# Reshaping a minibinder for L-rhamnose mutarotase

The starting design is a 65-residue minibinder with three helices. It rests against strands and loops of its target, L-rhamnose mutarotase from Burkholderia orbicola, mainly through its second and third helices. All structures and binding effects described here are computed, and none has been measured.

Target sequence: METIAFRMHLHPGKRDEYRRRHDAIWPELADALRAAGISDYWIFLDDDTHHLFAVLKRPADHRIAQLAETDVMRRWWAYMADLMATGPDGRPVEKALEPMFHLE

Starting binder sequence: SERERRARRNRAIWEKYLDRIRRALREGDEEGFYALANDFMDFIGRIPEDEQQEAVAAYERVLAA

Backbone model:
């Protein structure tokens, strides 16, 4: 089980809508996230920079790459694309973050 | 005004990023596209919000082209 982090980019003025859509996350998407091995998934906003910081846990045999190919994940990305920076296929623009410290 | 001069300088900077993003898209350089898109979004996050909204709209037009 490892913890990873990455950051994404919220468009200015979209914080309330971003939160509202996640508060009503599709049950099918929540199930797909869990089935891929994701647990303890947090997204934080730094509203000064519009950075969204995601942190999650995944096992060594996670299926996150396969999740990205699923219909539900692609539909969610398309649904969210008006609120945040995405690529031409709707996948969020993200940058992996390096772990610097962990205290058990 | 000083605000207008800063805005023109900022626009010149993020328009240059968008030119490079267009090139990455034309060339199919997926890795380069995401690196440039990250840099673009990092830059515009530091400028006034009305300028950010303009830059975001321009980015979206590049993707739609």
């Amino acid at each position: 089980m490892e913890t990873i982090a990455f950051r994404m980019h919220l468009h200015p003025g979209k914080r309330d809508e971003y939160r509202r859509r996640h508060d009503a996350i599709w049950p099918e998407l929540a199930d797909a996230l869990r089935a891929a091995g994701i647990s303890d998934y947090w997204i934080f906003l730094d509203d000064d920079t519009h950075h969204l910081f995601a942190v999650l846990k995944r096992p060594a045999d996670h299926r996150i790459a396969q999740l990205a190919e699923t219909d539900v994940m692609r539909r969610w990305w398309a649904y969210m694309a008006d609120l945040m920076a995405t690529g031409p296929d709707g996948r969020p623009v993200e940058k992996a973050l390096e772990p610097m410290f962990h205290l058990e | 005004s000083e605000r207008e001069r800063r805005a023109r300088r900022n626009r010149a900077i993020w328009e240059k990023y968008l030119d490079r993003i267009r090139r990455a898209l034309r060339e199919g350089d997926e890795e380069g596209f995401y690196a440039l898109a990250n840099d673009f979004m990092d830059f515009i996050g530091r400028i006034p919000e009305d300028e950010q909204q303009e830059a975001v709209a321009a980015y979206e037009r590049v993707l739609a082209a």

On helix 2, binder N38 hydrogen-bonds to target H9 and the backbone of target E94. Binder M41 lies against target H9 and A85, while binder D42 forms a salt bridge with target R7 and a hydrogen bond with target H51. Binder L25, F33, Y34, A37, Y59 and L63 meet the target loop from T86 to V93. Along helix 3, binder E49, Q52, V56 and E60 face the patch formed by target H11, P12 and H50.

Each step makes changes to the template, meaning the best design so far, and is compared with it.

## Step 1: E60->Q

What happens when this glutamate on helix 3 becomes a neutral amide?

Result: Predicted binding is stronger. Binder E60 hydrogen-bonds to target H11, whereas Q60 only brushes target H11 and D82. Added contact does not explain the gain, but removing a negative charge near the acidic D82 may relieve repulsion. Q60 joins the template.

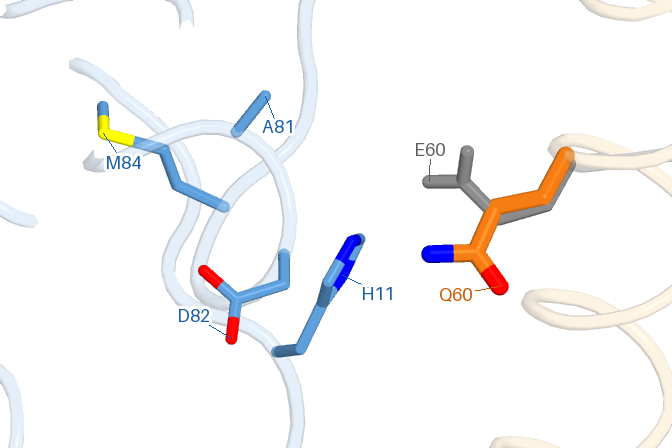
E60->Q beside target H11, A81, D82 and M84, with the old side chain gray, the new one orange and target residues blue. Each close-up shows one of several predicted models, with close polar atoms joined by dashes; only those that persist from model to model count as bonds in the text.

## Step 2: M41->Y + Q52->G

How does the binder fare with tyrosine on helix 2 and glycine on helix 3?

Result: It comes out ahead in the prediction. Binder Y41 keeps methionine's contacts with target H9 and A85, and adds packing and a hydrogen bond to target H11. Binder G52 gives up glutamine's hydrogen bond to target H50 and most of its contact with target P12, which binder I44 now meets. Binder Y34 hydrogen-bonds to target D89, although binder E30 brings a like charge near that aspartate.

The ring plausibly covers the histidine patch better, but neither change is tested alone. Both enter the template.

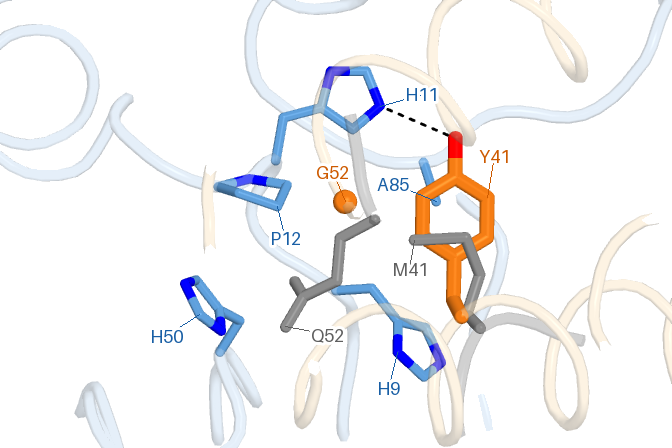
M41->Y + Q52->G with target H9, H11, P12, H50 and A85.

## Step 3: L25->S + Y41->F

What follows from placing serine on helix 1 and removing the hydroxyl at position 41?

Result: Predicted binding is about the same. Binder S25 loses leucine's contact with target P88. Binder F41 still rests on target H9 and A85 but no longer engages H11. Unless the changes offset each other, neither the leucine contact nor the tyrosine hydrogen bond seems essential. The template stays as it is.

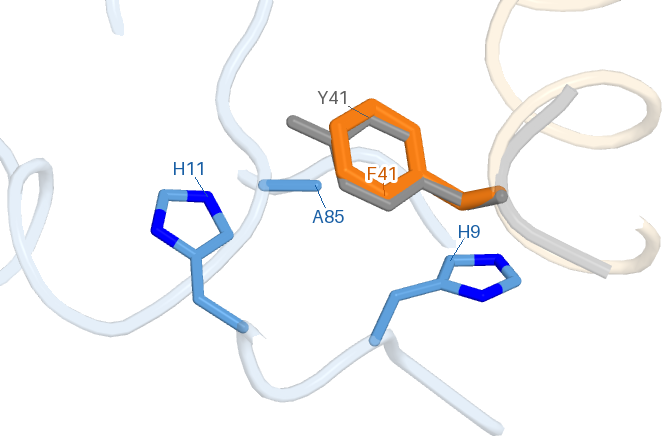
Y41->F with target H9, H11 and A85.

## Step 4: Y17->F

Does removing a hydroxyl on helix 1 matter?

Result: The prediction is essentially unchanged. Neither ring at binder position 17 makes lasting contact with the target, so the hydroxyl probably has no interface role. The template keeps Y17.

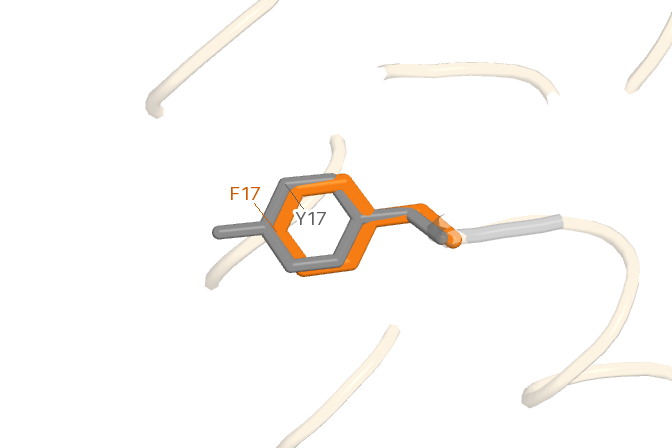
Y17->F, with no target residue near enough to draw.

## Step 5: A12->R

What does a long, positive side chain do in place of this helix 1 alanine?

Result: The design finishes about level in the prediction. Like alanine, binder R12 finds no steady partner on the target, which likely explains why the charge adds nothing. The template keeps A12.

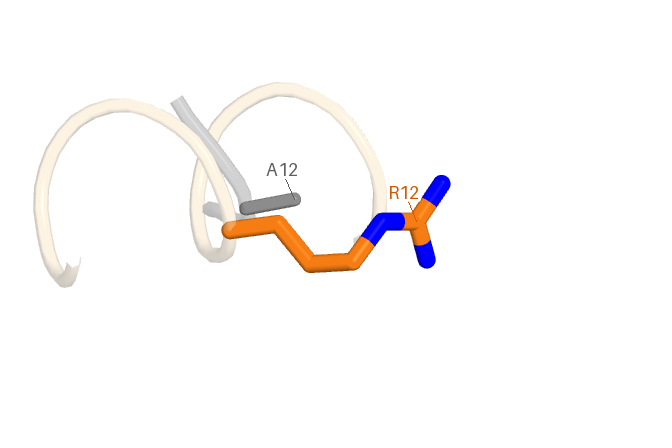
A12->R, with no target residue close enough to appear.

## Step 6: L25->H + N38->L

How does the complex respond to histidine on helix 1 and leucine on helix 2?

Result: The pair is predicted to destabilize it greatly. Binder L38 lies against target V93 and K95 but cannot make asparagine's hydrogen bonds to target H9 and the E94 backbone. Binder H25 only grazes target P88, and the backbone of binder G45 loses its hydrogen bond to target H50.

Since step 3 tolerates losing L25, the missing polar group at position 38 is the likelier cause, though it is not isolated. Neither change is kept.

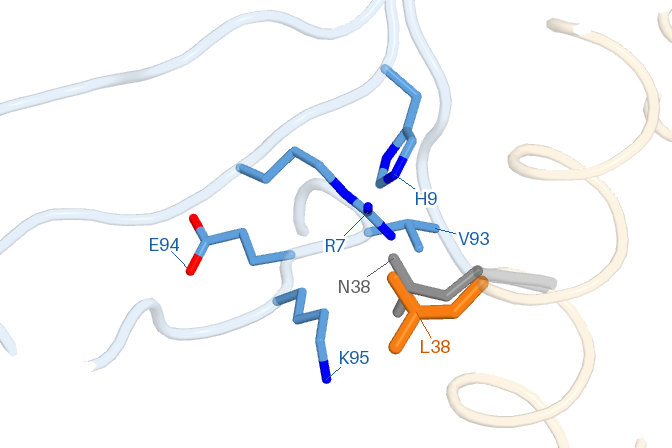
N38->L with target R7, H9, V93, E94 and K95.

## Step 7: N38->H + I44->P

What if helix 2 takes both a histidine and a proline?

Result: Predicted binding is much weaker. The binder can no longer be placed reliably, so there are no new contacts to interpret. In the template, binder N38 bonds to target H9 and E94, and binder I44 touches target P12. Histidine may fit the asparagine site poorly, and proline, which lacks a backbone NH, may distort the helix. Both are discarded.

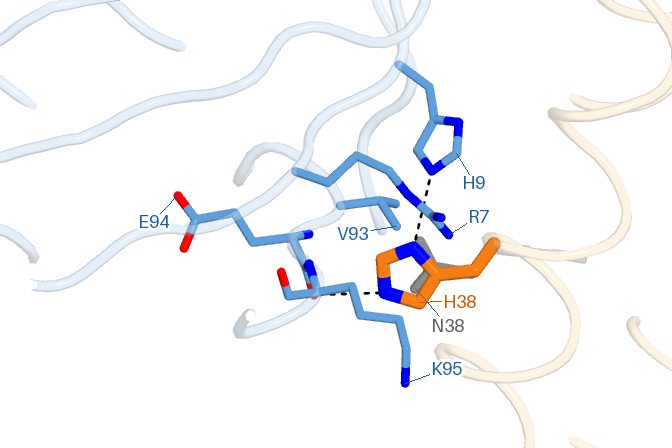
N38->H with target R7, H9, V93, E94 and K95.

## Step 8: L25->Q + D42->W

What comes of glutamine on helix 1 together with tryptophan on helix 2?

Result: This design falls far behind in the prediction. Binder W42 leans on target H51 but loses aspartate's hydrogen bond to it and the salt bridge to target R7. Binder N38 picks up a bond to R7 while releasing the backbone of target E94, and binder Q25 has no steady contact. Disruption of the polar network is a plausible cause, although two changes are involved. The template is unaltered.

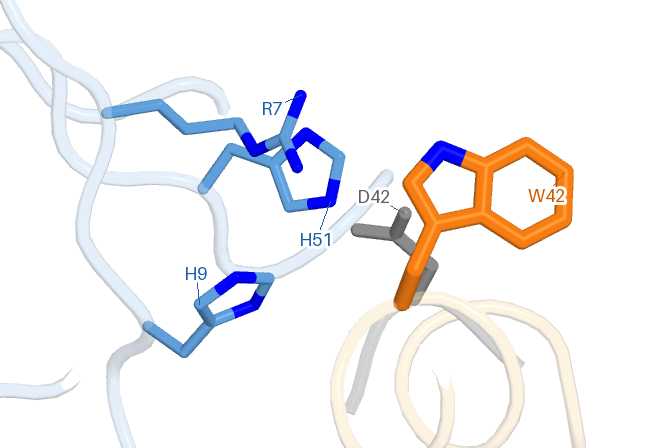
D42->W with target R7, H9 and H51.

## Step 9: Y41->A

How does a methyl group compare with the ring at this helix 2 position?

Result: Predicted binding is far weaker, and no dependable bound arrangement emerges. Binder Y41 spans target H9, H11 and A85, a surface too broad for alanine to cover. This single change suggests that bulk here anchors the interface. Y41 stays.

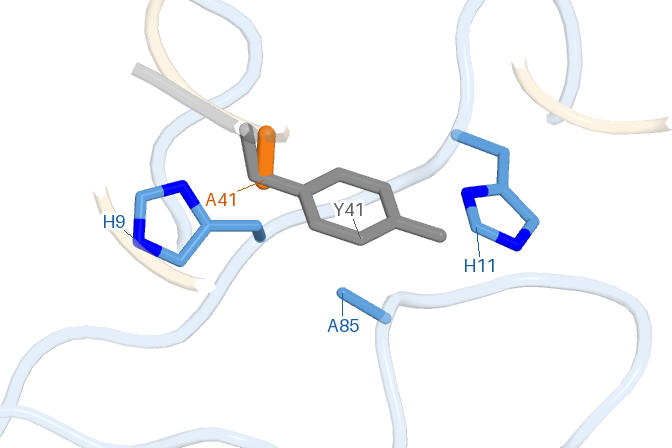
Y41->A with target H9, H11 and A85.

## Step 10: F33->Y

What is the effect of adding a hydroxyl to this helix 2 ring?

Result: The change is predicted to destabilize the complex severely. Binder F33 sits against target G87 and P88, but with Y33 the binder's placement is uncertain. The hydroxyl might crowd the loop or be buried without a partner, though no contacts are available to confirm either idea. F33 stays.

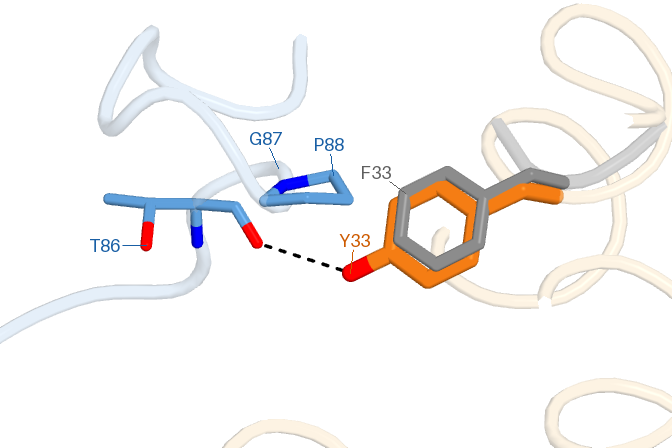
F33->Y with target T86, G87 and P88.

## Step 11: I47->L

Does exchanging isoleucine for its isomer in the loop between helices 2 and 3 make a difference?

Result: Leucine comes out ahead in the prediction. Neither residue has steady contact with the target, so the contacts do not explain the gain. The different branching may help the binder's loop settle. L47 joins the template.

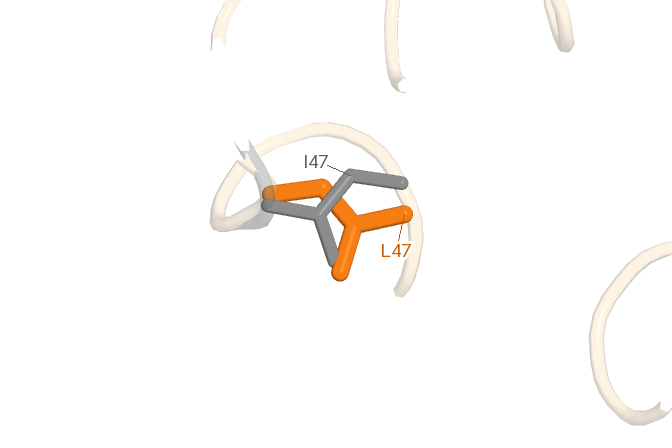
I47->L, with no target residue near enough to show.

## Step 12: D42->E + L63->V

What happens with a longer acid on helix 2 and a shorter hydrophobic residue on helix 3?

Result: Predicted binding is weaker. Binder E42 keeps the charge but loses the salt bridge to target R7 and the hydrogen bond to target H51, only skimming H9 and H51. Binder V63 scarcely reaches target P88, whereas leucine covers both G87 and P88. Binder Y34 also lets go of target G87 and D89. Length may matter at either position, and neither change is kept.

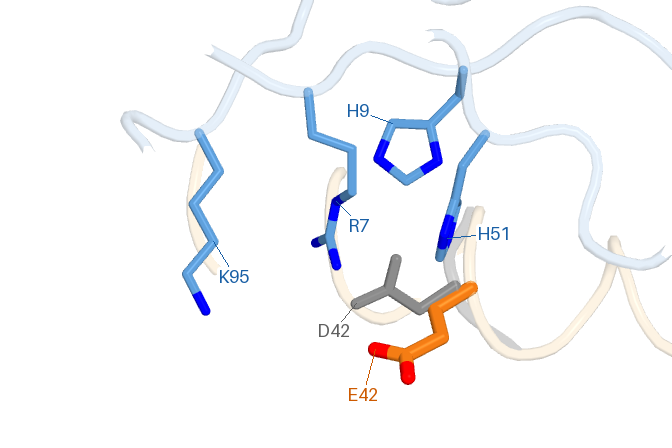
D42->E with target R7, H9, H51 and K95.

## Step 13: E49->R + G52->E

How does helix 3 respond to one reversed charge and one new acid?

Result: The design comes out behind in the prediction. Binder R49 has only slight contact with target P12 and G13, where glutamate rests against P12. Binder E52 meets P12 and hydrogen-bonds to target H50, but the backbone of binder G45 loses its own bond to H50. The new bond may simply displace an existing one, though the two changes cannot be separated. The template keeps E49 and G52.

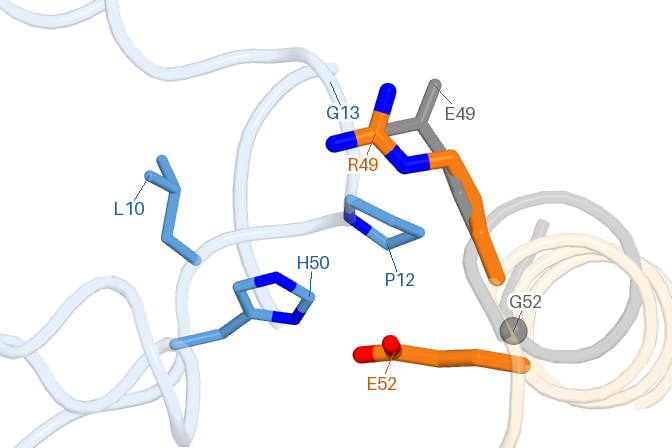
E49->R + G52->E with target L10, P12, G13 and H50.

## Step 14: V56->A + Q60->E

What if helix 3 has a valine trimmed and its original glutamate restored?

Result: Predicted binding is much weaker. Binder A56 still contacts target H11, and binder E60 engages H11 more than glutamine does. Elsewhere, binder N38 loses its packing against target V93, and binder L63 parts from target P88. The direction agrees with step 1, which favors a neutral residue at position 60, but alanine may share in the loss. Both changes are dropped.

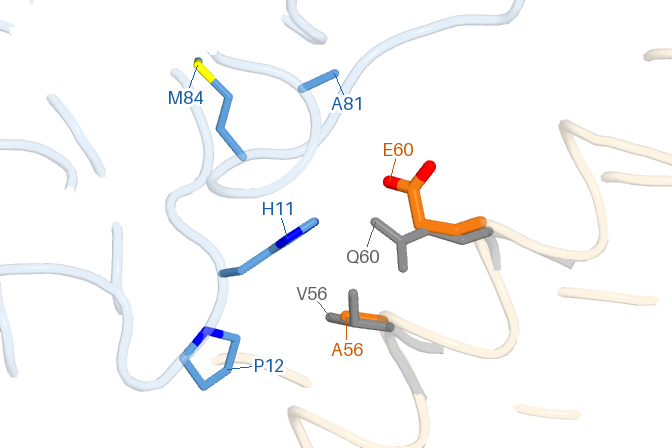
V56->A + Q60->E with target H11, P12, A81 and M84.

## Step 15: Y41->V

How does a compact, branched side chain compare with this helix 2 tyrosine?

Result: Valine lands far behind in the prediction. Binder V41 reaches target H9 but neither H11 nor A85, and binder Y34 loses its bond to target D89. Methionine, tyrosine and phenylalanine all bridge H9 and A85, so insufficient reach is a reasonable explanation. The template keeps Y41.

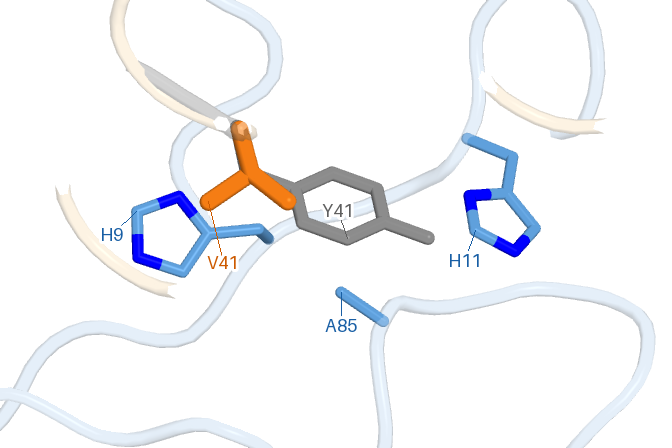
Y41->V with target H9, H11 and A85.

## Step 16: F33->P

What does proline do in place of the phenylalanine early in helix 2?

Result: It is predicted to destabilize the complex. Binder P33 retains contact with target P88 but loses G87, while binder Y34 gains contacts with target P88 and R91. These apparently fail to make up for the missing ring or for possible helix strain. F33 remains.

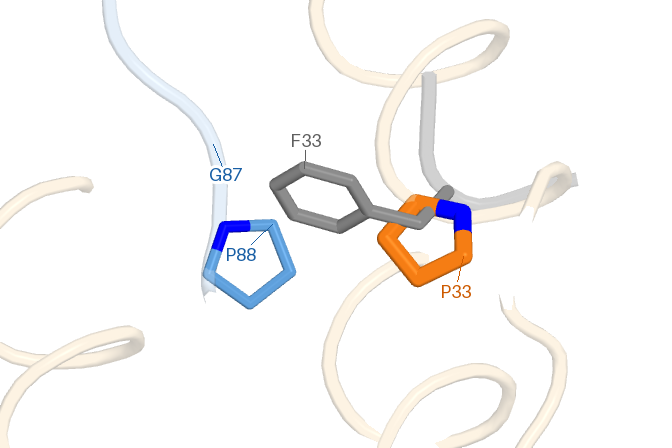
F33->P with target G87 and P88.

## Step 17: N38->D

What happens when this helix 2 amide becomes an acid of similar size?

Result: Predicted binding holds about steady. Binder D38 keeps the hydrogen bond to target H9 and the contact with target K95. It gains a salt bridge to target R7 but loses the contacts with target V93 and the E94 backbone, a trade that seems to balance. The template keeps N38.

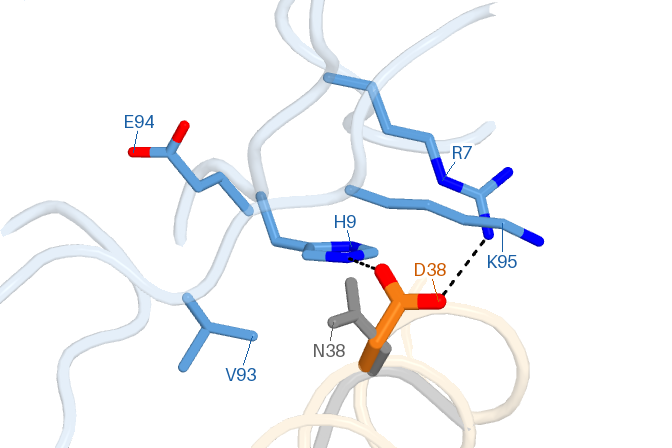
N38->D with target R7, H9, V93, E94 and K95.

## Step 18: E49->Q

Does neutralizing this glutamate early in helix 3 matter?

Result: The prediction shows no clear difference. Binder E49 rests on target P12, while Q49 only brushes target P12 and G13. Neither the charge nor the closer contact appears important. The template keeps E49.

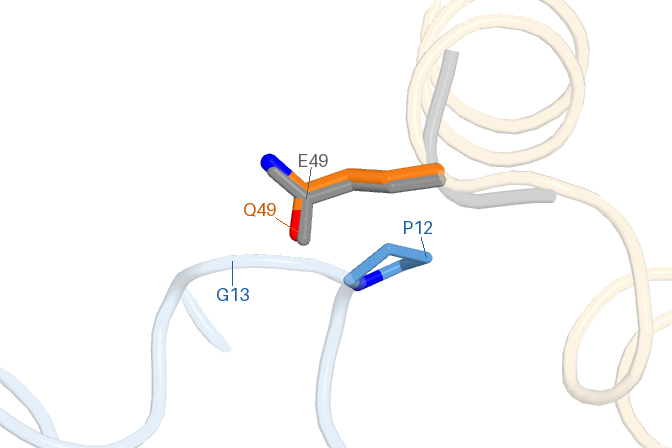
E49->Q with target P12 and G13.

## The final design

The best design is the template from step 11, carrying M41->Y + I47->L + Q52->G + E60->Q. Its predicted binding is much stronger than that of the starting design, and its interface is modelled with confidence.

Final binder sequence: SERERRARRNRAIWEKYLDRIRRALREGDEEGFYALANDFYDFIGRLPEDEGQEAVAAYQRVLAA

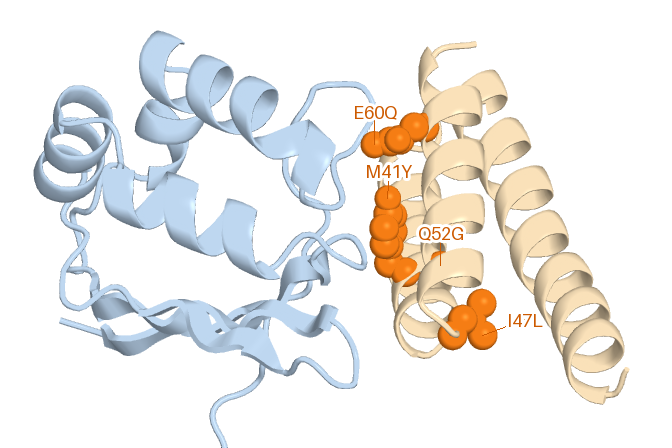
The final complex, with the target pale blue, the binder pale orange and side chains that differ from the start as orange spheres.

## What this target wants from a binder

The predictions favor an interface carried by helix 2. Binder position 41 needs a large side chain spanning target H9 and A85. Tyrosine serves, as phenylalanine appears to, while alanine and valine fare far worse. At binder position 33, phenylalanine against target G87 and P88 is preferred to both tyrosine and proline.

Near target R7, H9 and H51, the predictions favor short polar binder residues: asparagine or aspartate at 38, and aspartate at 42. Larger or nonpolar replacements are best avoided, although that evidence comes from paired changes.

Beyond helix 2, the predictions favor glutamine over glutamate at binder position 60 and leucine over isoleucine at 47. Keeping binder G52, V56 and L63 is the cautious choice, again on paired evidence. The changes tried at binder positions 12 and 17, away from the target, offer no predicted benefit.